Student: The DUF3135 domain-containing protein from Ramlibacter presents helices where charged side chains lie among leucines and tyrosines. How can an antibody Fv satisfy both chemistries?

The target is MDRMHPDVRARYRVLQQEADFALWRAREGNHEMRSRLQAALRNEGPAPADPELQELRRLEADAEAKYRELRDFLRAEFERVPVA

The starting Fv, numbered sequentially along each chain, is VH: EVKLEESGGGLVQPGGSMKLSCAASGFTFSDYDMNWVRQSPEKGLEWVAEIGPKSKGSAIYYAESVKERFTILRDDSKSSVYLQMNSLRAEDTGIYYCSRDDNQPGPGSLFRMDVWGAGTTVTVSS VL: DIQMTQSPTSLSASVGETVTITCRTSENVLLFLTWYQQKQGKSPQVLVYNIFRLEDGVPSRFSGSGSGTQYSLKINSLQPEDFGTYYCQHDLLFPATFGGGTKLEIK

The predicted pose of the binder on its target:
Amino acid sequence: MDRMHPDVRARYRVLQQEADFALWRAREGNHEMRSRLQAALRNEGPAPADPELQELRRLEADAEAKYRELRDFLRAEFERVPVA
Amino acid sequence: EVKLEESGGGLVQPGGSMKLSCAASGFTFSDYDMNWVRQSPEKGLEWVAEIGPKSKGSAIYYAESVKERFTILRDDSKSSVYLQMNSLRAEDTGIYYCSRDDNQPGPGSLFRMDVWGAGTTVTVSS
Amino acid sequence: DIQMTQSPTSLSASVGETVTITCRTSENVLLFLTWYQQKQGKSPQVLVYNIFRLEDGVPSRFSGSGSGTQYSLKINSLQPEDFGTYYCQHDLLFPATFGGGTKLEIK
């Protein structure tokens, strides 16, 4: 991390911001869905609908993909690049 | 049932060599990163080596403490990963686990060693 | 290398108590933080990955949290089967390093 070239550091920050935002969206959605499921178990509201659960899975998958891209970027920059 | 089974451990003198094997079953072995992790009372859990799937160029990584002494190998036709250990030292003593790391895209495939074998013990002692 | 420091090294607790185990890292490990449980004589098993996601089959009394350089595993309402050793691990950069472990014992 400390030996990161300024250009690489700038790109790292952009990728990190994108990944962090995607994670925040997924976690906010997860929190909302868990709250609604708990309320439904207490008969205090409807359970989440299938389209809402599918959207949460999409948000989670997006965050996962962005963090994988970020890790692959870091590994390529720090001499752990796979031999092709 | 996903399963990993290590073998090949035992007693060896310093400077000696030993080859560990790990047989996999219950999953598409060729899709996964495979690791060796060792455990000792002094150092706890210590990652040793990783070998990636063919689709990622079968990339190989080593811990600095074992680099140039250990060689990780995989044989997808036998669903097996191996660790050739040369120039063994007392500090290499421990339980050696193989594990898989699901580094593939998809649900629940995130960034963990989700399956471990039971381990095989290596003792380097004079 | 990214250093992983677990605290406490050991912890005694009674069934029904709530405990928290901490992992400090020398660098931000982003999402790539995993907690393992190891019972006596067994290999490690994943409990929590990606900081906060429970592995399938893990009871909801386990939870993970943290960001940056500090992460925690919380165990609510301890059960007899929860005693053992807990490890944190990062997998951001090579080498993937583990914390020193926290041994959780019955009081």

Tutor: Burying oily surface usually helps, while burying an unpaired charge costs energy. Every structure and outcome here is computed, not measured.

Student: Light-chain Asp91 forms salt bridges with target Arg71 and Arg75, and light-chain Leu93 rests against Leu74 and Arg75. Does D91S+L93P strengthen binding?

Tutor: No, predicted binding gets weaker. No reliable pose emerges, so lost charge pairing and proline's backbone constraint are only possible causes.

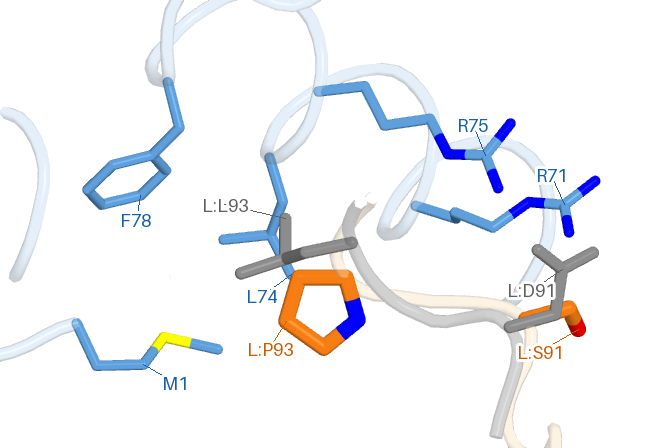
Light-chain D91S+L93P overlaid on the parent's pose near target Arg71, Leu74 and Arg75, with old side chains gray, new ones orange and target residues blue. Dashes in these pictures mark polar contacts in a single prediction; some don't hold up in repeat predictions, and the text doesn't count them.

Student: Heavy-chain Asn103 grazes target Arg68; light-chain Leu31 touches Leu23 and Tyr67, and light-chain Phe94 touches Arg75. Does heavy-chain N103Y with light-chain L31F+D91S+F94Y bind more tightly than the parent?

Tutor: No, less tightly in prediction, with an uncertain pose. D91S is again a suspect, but is never tested alone.

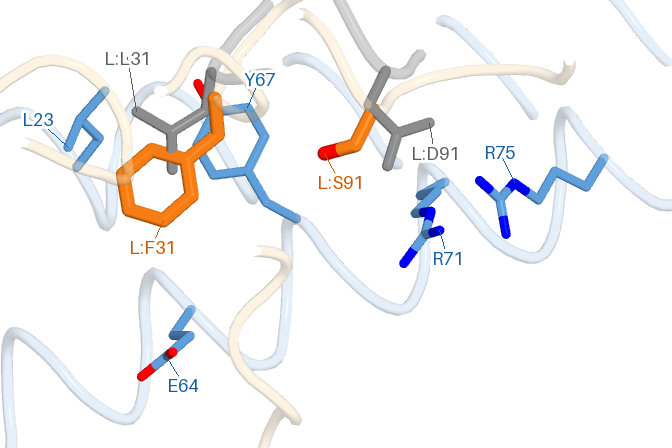
Light-chain L31F+D91S near target Leu23, Tyr67, Arg71 and Arg75.

Student: Light-chain Leu30 sits against target Gln16, Tyr67 and Leu70. What is the expected outcome of L30H?

Tutor: Probably much improved binding, and this becomes the parent. Histidine keeps those neighbors while adding packing and a hydrogen bond with target Tyr12. A polar ring seems to suit this partly polar patch.

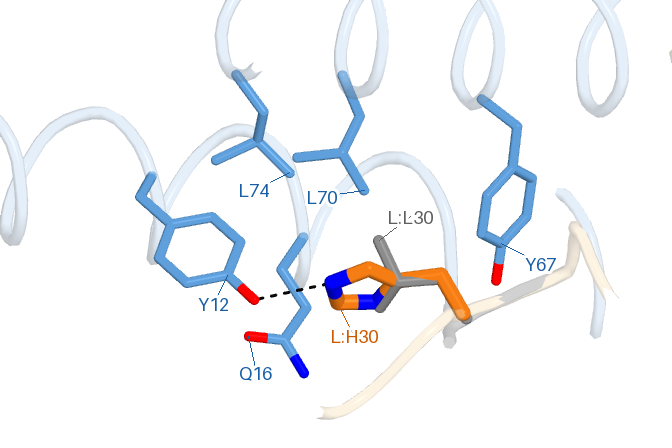
Light-chain L30H among target Tyr12, Gln16, Tyr67 and Leu70.

Student: Heavy-chain Ala59 only brushes target Pro82. Is A59M worth synthesizing for tighter binding?

Tutor: Probably not; predicted binding looks unchanged. Methionine finds no lasting partner, perhaps because this position is peripheral.

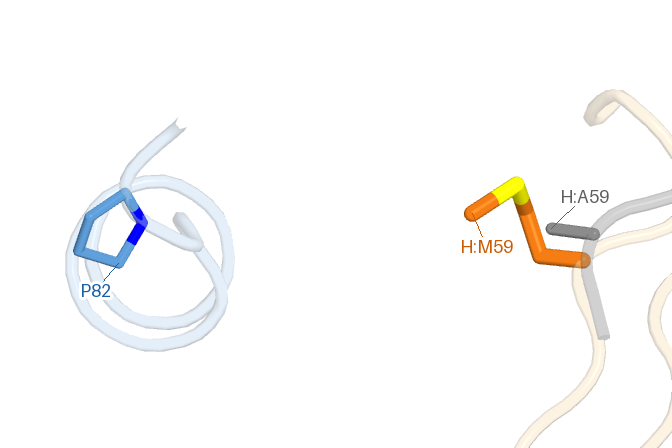
Heavy-chain A59M beside target Pro82.

Student: Heavy-chain Phe111 touches target Arg71. On the light chain, Glu27 meets target Met1, Asn28 skims Tyr12 and Gln16, and Phe52 meets Arg27. Does heavy-chain F111W with light-chain E27W+N28M+F52D leave affinity intact?

Tutor: No, computed affinity drops. Both tryptophans reach more target residues, and the aspartate pairs with Arg27, so the contacts don't explain the loss.

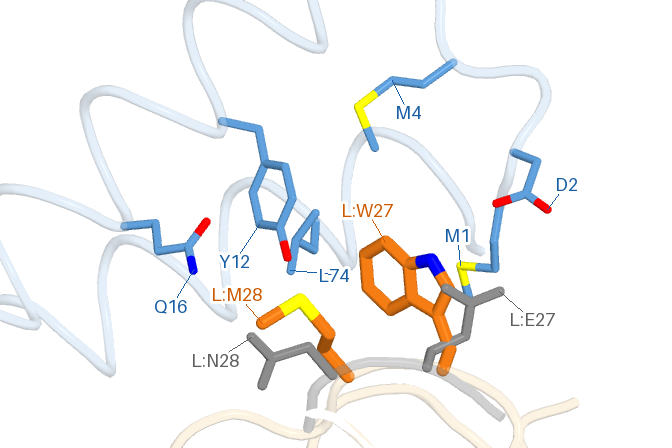
Light-chain E27W+N28M near target Met1, Tyr12 and Gln16.

Student: Heavy-chain Pro105 grazes target Glu64. Light-chain Arg53 pairs with target Glu60, while light-chain Leu92 and Leu93 contact Leu74 and Arg75. Does heavy-chain P105R with light-chain R53G+L92I+L93I strengthen binding?

Tutor: No, modelled binding gets far weaker. The Glu60 salt bridge disappears, the isoleucines lose packing against target Arg71 and Arg75, and the new arginine finds no steady partner. Any of these may contribute.

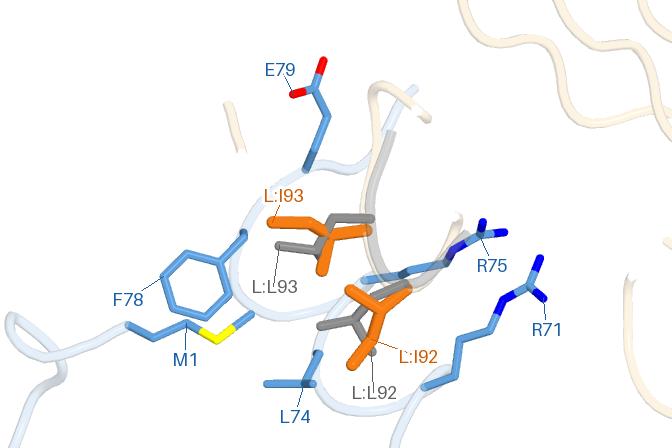
Light-chain L92I+L93I near target Arg71, Leu74 and Arg75.

Student: Light-chain Glu27 touches target Met1, and light-chain Leu92 lies against Arg71 and Leu74. Does E27F+L92Q bind more tightly than the parent?

Tutor: No, far less tightly by prediction. Phenylalanine adds target Tyr12 and Leu74, but glutamine, like isoleucine, loses Arg71. Leucine's shape may matter there.

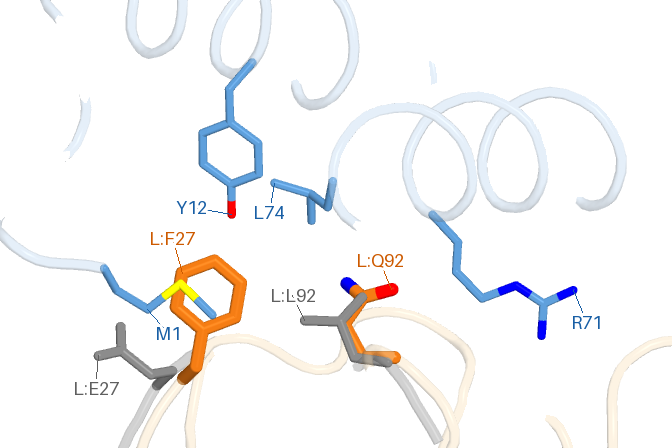
Light-chain E27F+L92Q near target Met1, Tyr12, Arg71 and Leu74.

Student: What is expected from light-chain L31R, where leucine touches target Leu23 and Tyr67?

Tutor: Probably greatly diminished binding. Arginine keeps both neighbors but gains no salt bridge, so it likely strands a charge on a hydrophobic patch.

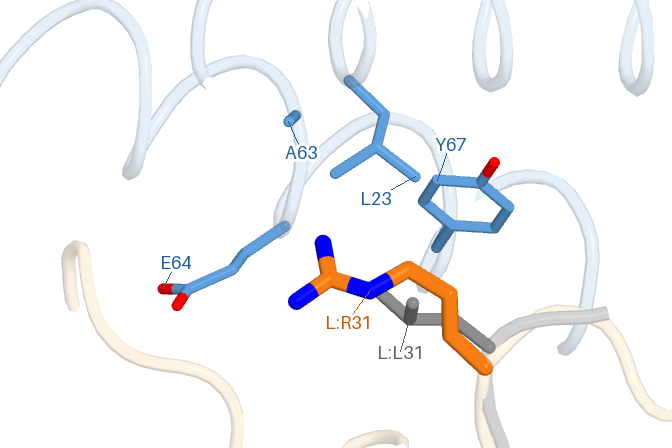
Light-chain L31R beside target Leu23 and Tyr67.

Student: Heavy-chain Ser58 brushes target Ala84, and light-chain Asp91, Leu93 and Phe94 all contact target Arg75. Is heavy-chain S58T with light-chain D91N+L93I+F94W worth synthesizing?

Tutor: Probably not; computed binding looks unchanged. Asparagine hydrogen-bonds to target Arg71 and Arg75, and heavy-chain Glu50 now pairs with Arg75, perhaps offsetting the lost salt bridges.

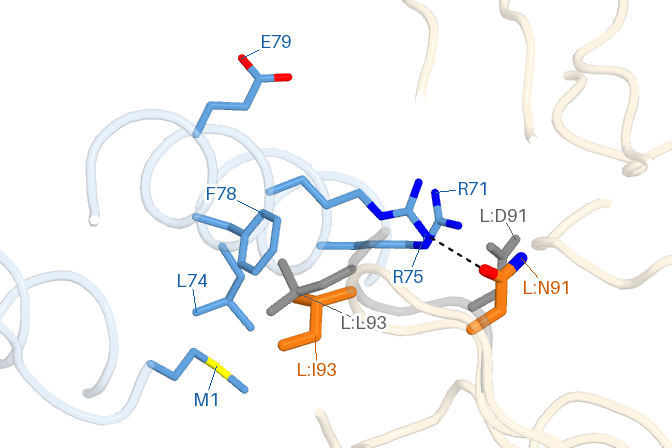
Light-chain D91N+L93I near target Arg71, Leu74 and Arg75.

Student: Heavy-chain Asn103 hardly reaches target Arg68, while light-chain Asp91 bridges Arg71 and Arg75. Does heavy-chain N103D with light-chain D91N leave affinity intact?

Tutor: Predicted affinity actually increases, and both substitutions carry forward. The new aspartate forms salt bridges with target Arg68 and Arg71, while the asparagine keeps hydrogen bonds to Arg71 and Arg75. The negative charge may be better placed on the heavy chain, though neither substitution is tested alone.

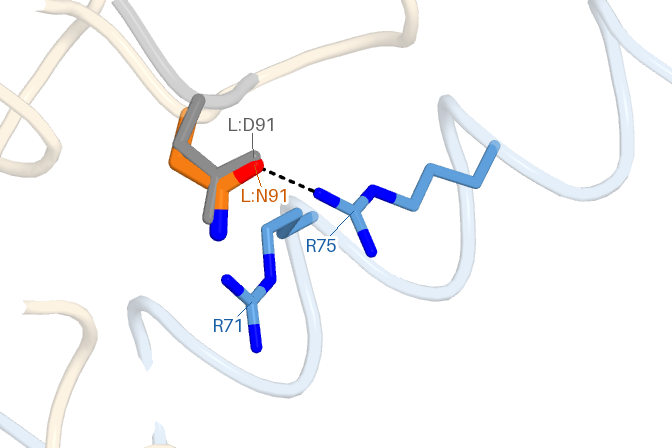
Light-chain D91N beside target Arg71 and Arg75.

Student: Heavy-chain Gln104 makes a backbone hydrogen bond with target Arg68, and light-chain Leu93 touches Leu74 and Arg75. Does Q104N+L93K strengthen binding?

Tutor: No, predicted binding gets far weaker, leaving no trustworthy pose. Lysine near target Arg75 might be repelled.

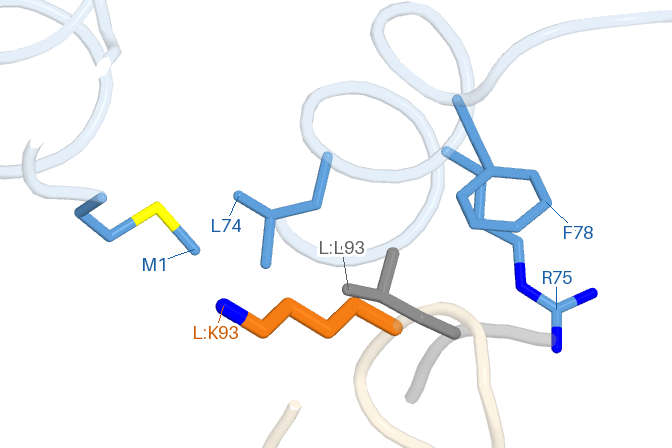
Light-chain L93K near target Leu74 and Arg75.

Student: Heavy-chain Asp103 and Ser109 both engage target Arg68; light-chain Phe52 touches Arg27, and light-chain Leu92 touches Arg71 and Leu74. Does heavy-chain D103W+S109Q with light-chain F52I+L92I bind more tightly than the parent?

Tutor: No, far less tightly as modelled. The pose is unreliable, and removing the aspartate's salt bridges is just one plausible cause.

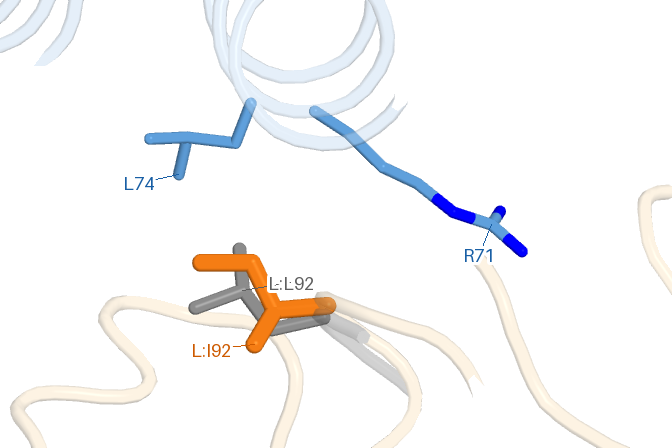
Light-chain L92I beside target Arg71 and Leu74.

Student: Heavy-chain Leu110 touches target Glu64 and Arg68, while heavy-chain Arg112 has no stable contact. Light-chain Leu31 meets target Leu23 and Tyr67, and light-chain Phe52 meets Arg27. What is expected from heavy-chain L110R+R112A with light-chain L31I+F52Y?

Tutor: Probably improved binding, making this candidate the parent. Isoleucine keeps leucine's partners, tyrosine adds target Asn30, and neither heavy-chain position holds a steady contact. Tyrosine's polar tip may help, but the four substitutions can't be separated.

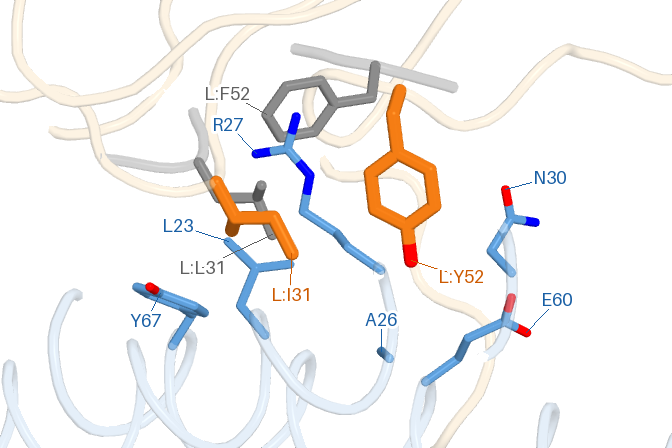
Light-chain L31I+F52Y near target Leu23, Arg27, Asn30 and Tyr67.

Student: Light-chain Ile31 and Phe32 share target Tyr67, and touch Leu23 and Arg71 respectively. Is I31M+F32M worth synthesizing?

Tutor: No, it is predicted to bind worse. The methionines keep those partners, but light-chain Asn91 loses its backbone hydrogen bond to target Arg71. Flexible side chains may brace this patch less well.

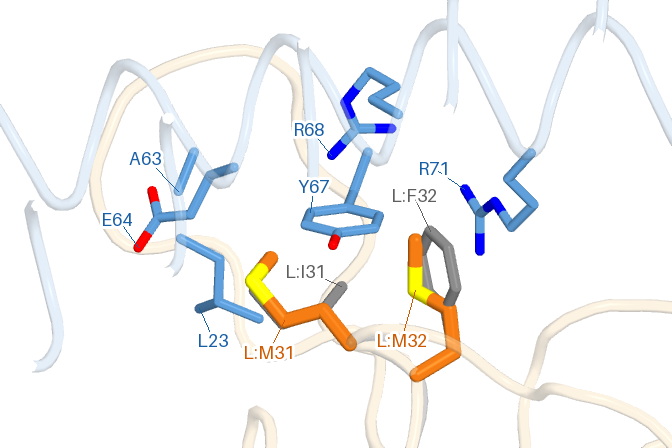
Light-chain I31M+F32M near target Leu23, Tyr67 and Arg71.

Student: Heavy-chain Ser58 skims target Ala84, and light-chain Ile31 rests on Leu23 and Tyr67. Does S58W+I31W leave affinity intact?

Tutor: No, computed affinity drops. The heavy-chain tryptophan finds no lasting partner. The light-chain one adds target Glu64, but light-chain Tyr52 loses Asn30, suggesting that the bulk disturbs nearby packing.

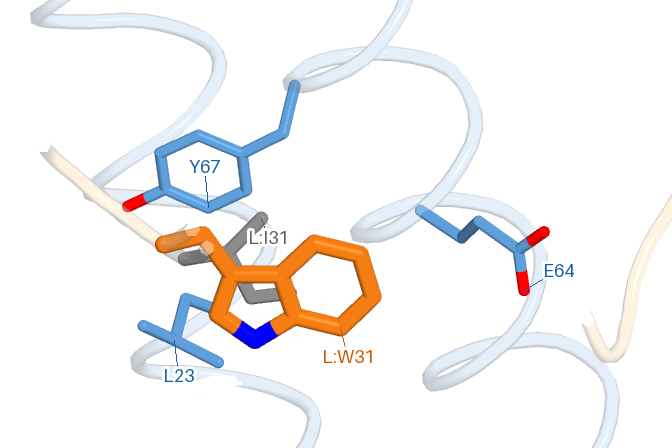
Light-chain I31W beside target Leu23, Glu64 and Tyr67.

Student: Heavy-chain Asp103 pairs with target Arg68 and Arg71, and heavy-chain Phe111 lies against both and Glu64. Does D103W+F111Y strengthen binding?

Tutor: No, modelled binding gets weaker. Tyrosine hydrogen-bonds to target Glu64 but leaves Arg68, and tryptophan makes no steady contact. The lost salt bridges probably outweigh the gains.

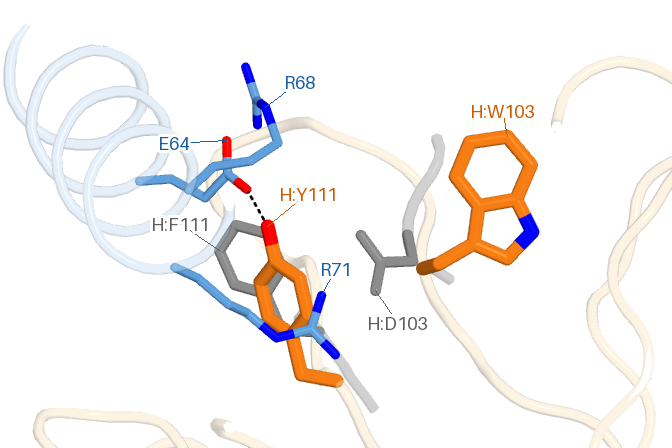
Heavy-chain D103W+F111Y near target Glu64, Arg68 and Arg71.

Student: Light-chain Phe32 touches target Tyr67 and Arg71, and light-chain Tyr52 touches Arg27 and Asn30. Does F32L+Y52V bind more tightly than the parent?

Tutor: No, less tightly in prediction. Leucine loses target Tyr67 and valine scarcely reaches Arg27, so these smaller side chains seem unable to cover what the rings do.

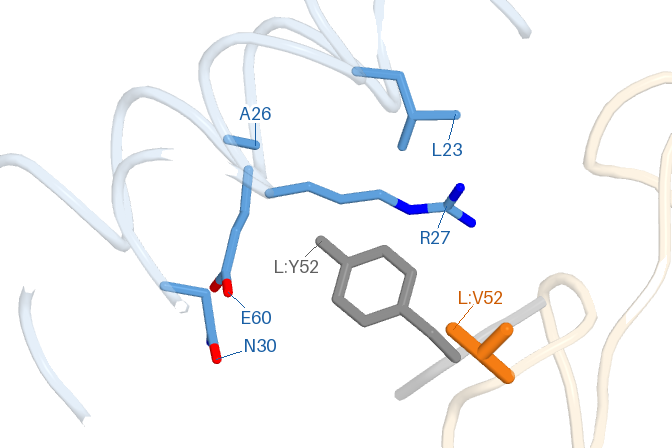
Light-chain Y52V near target Leu23, Arg27 and Asn30.

Student: Which candidate is best overall?

Tutor: The one carrying heavy-chain N103D+L110R+R112A and light-chain L30H+L31I+F52Y+D91N. It is predicted to bind far better than the start, with a confidently modelled interface.

Its sequence is VH: EVKLEESGGGLVQPGGSMKLSCAASGFTFSDYDMNWVRQSPEKGLEWVAEIGPKSKGSAIYYAESVKERFTILRDDSKSSVYLQMNSLRAEDTGIYYCSRDDDQPGPGSRFAMDVWGAGTTVTVSS VL: DIQMTQSPTSLSASVGETVTITCRTSENVHIFLTWYQQKQGKSPQVLVYNIYRLEDGVPSRFSGSGSGTQYSLKINSLQPEDFGTYYCQHNLLFPATFGGGTKLEIK

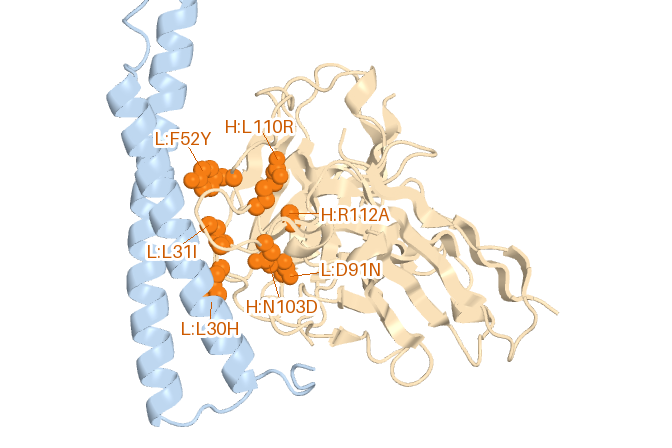
The whole final complex, with the target pale blue, the binder pale orange and substituted side chains as orange spheres.

Student: So what does this target want from a binder?

Tutor: The predictions favor histidine at light-chain 30, hydrogen-bonding to target Tyr12, the only gain traced to a single substitution. Around target Arg68, Arg71 and Arg75, they favor aspartate at heavy-chain 103 together with neutral, hydrogen-bonding asparagine at light-chain 91.

For packing, they favor isoleucine or leucine at light-chain 31, leucines at light-chain 92 and 93, and aromatic rings against the target's arginines: light-chain Phe32, Tyr52 and Phe94, and heavy-chain Phe111.

They argue most directly against arginine at light-chain 31. Combined substitutions also caution against large rings there or at heavy-chain 103, serine at light-chain 91, and replacing those two leucines. Touching more of the target does not by itself improve predicted binding.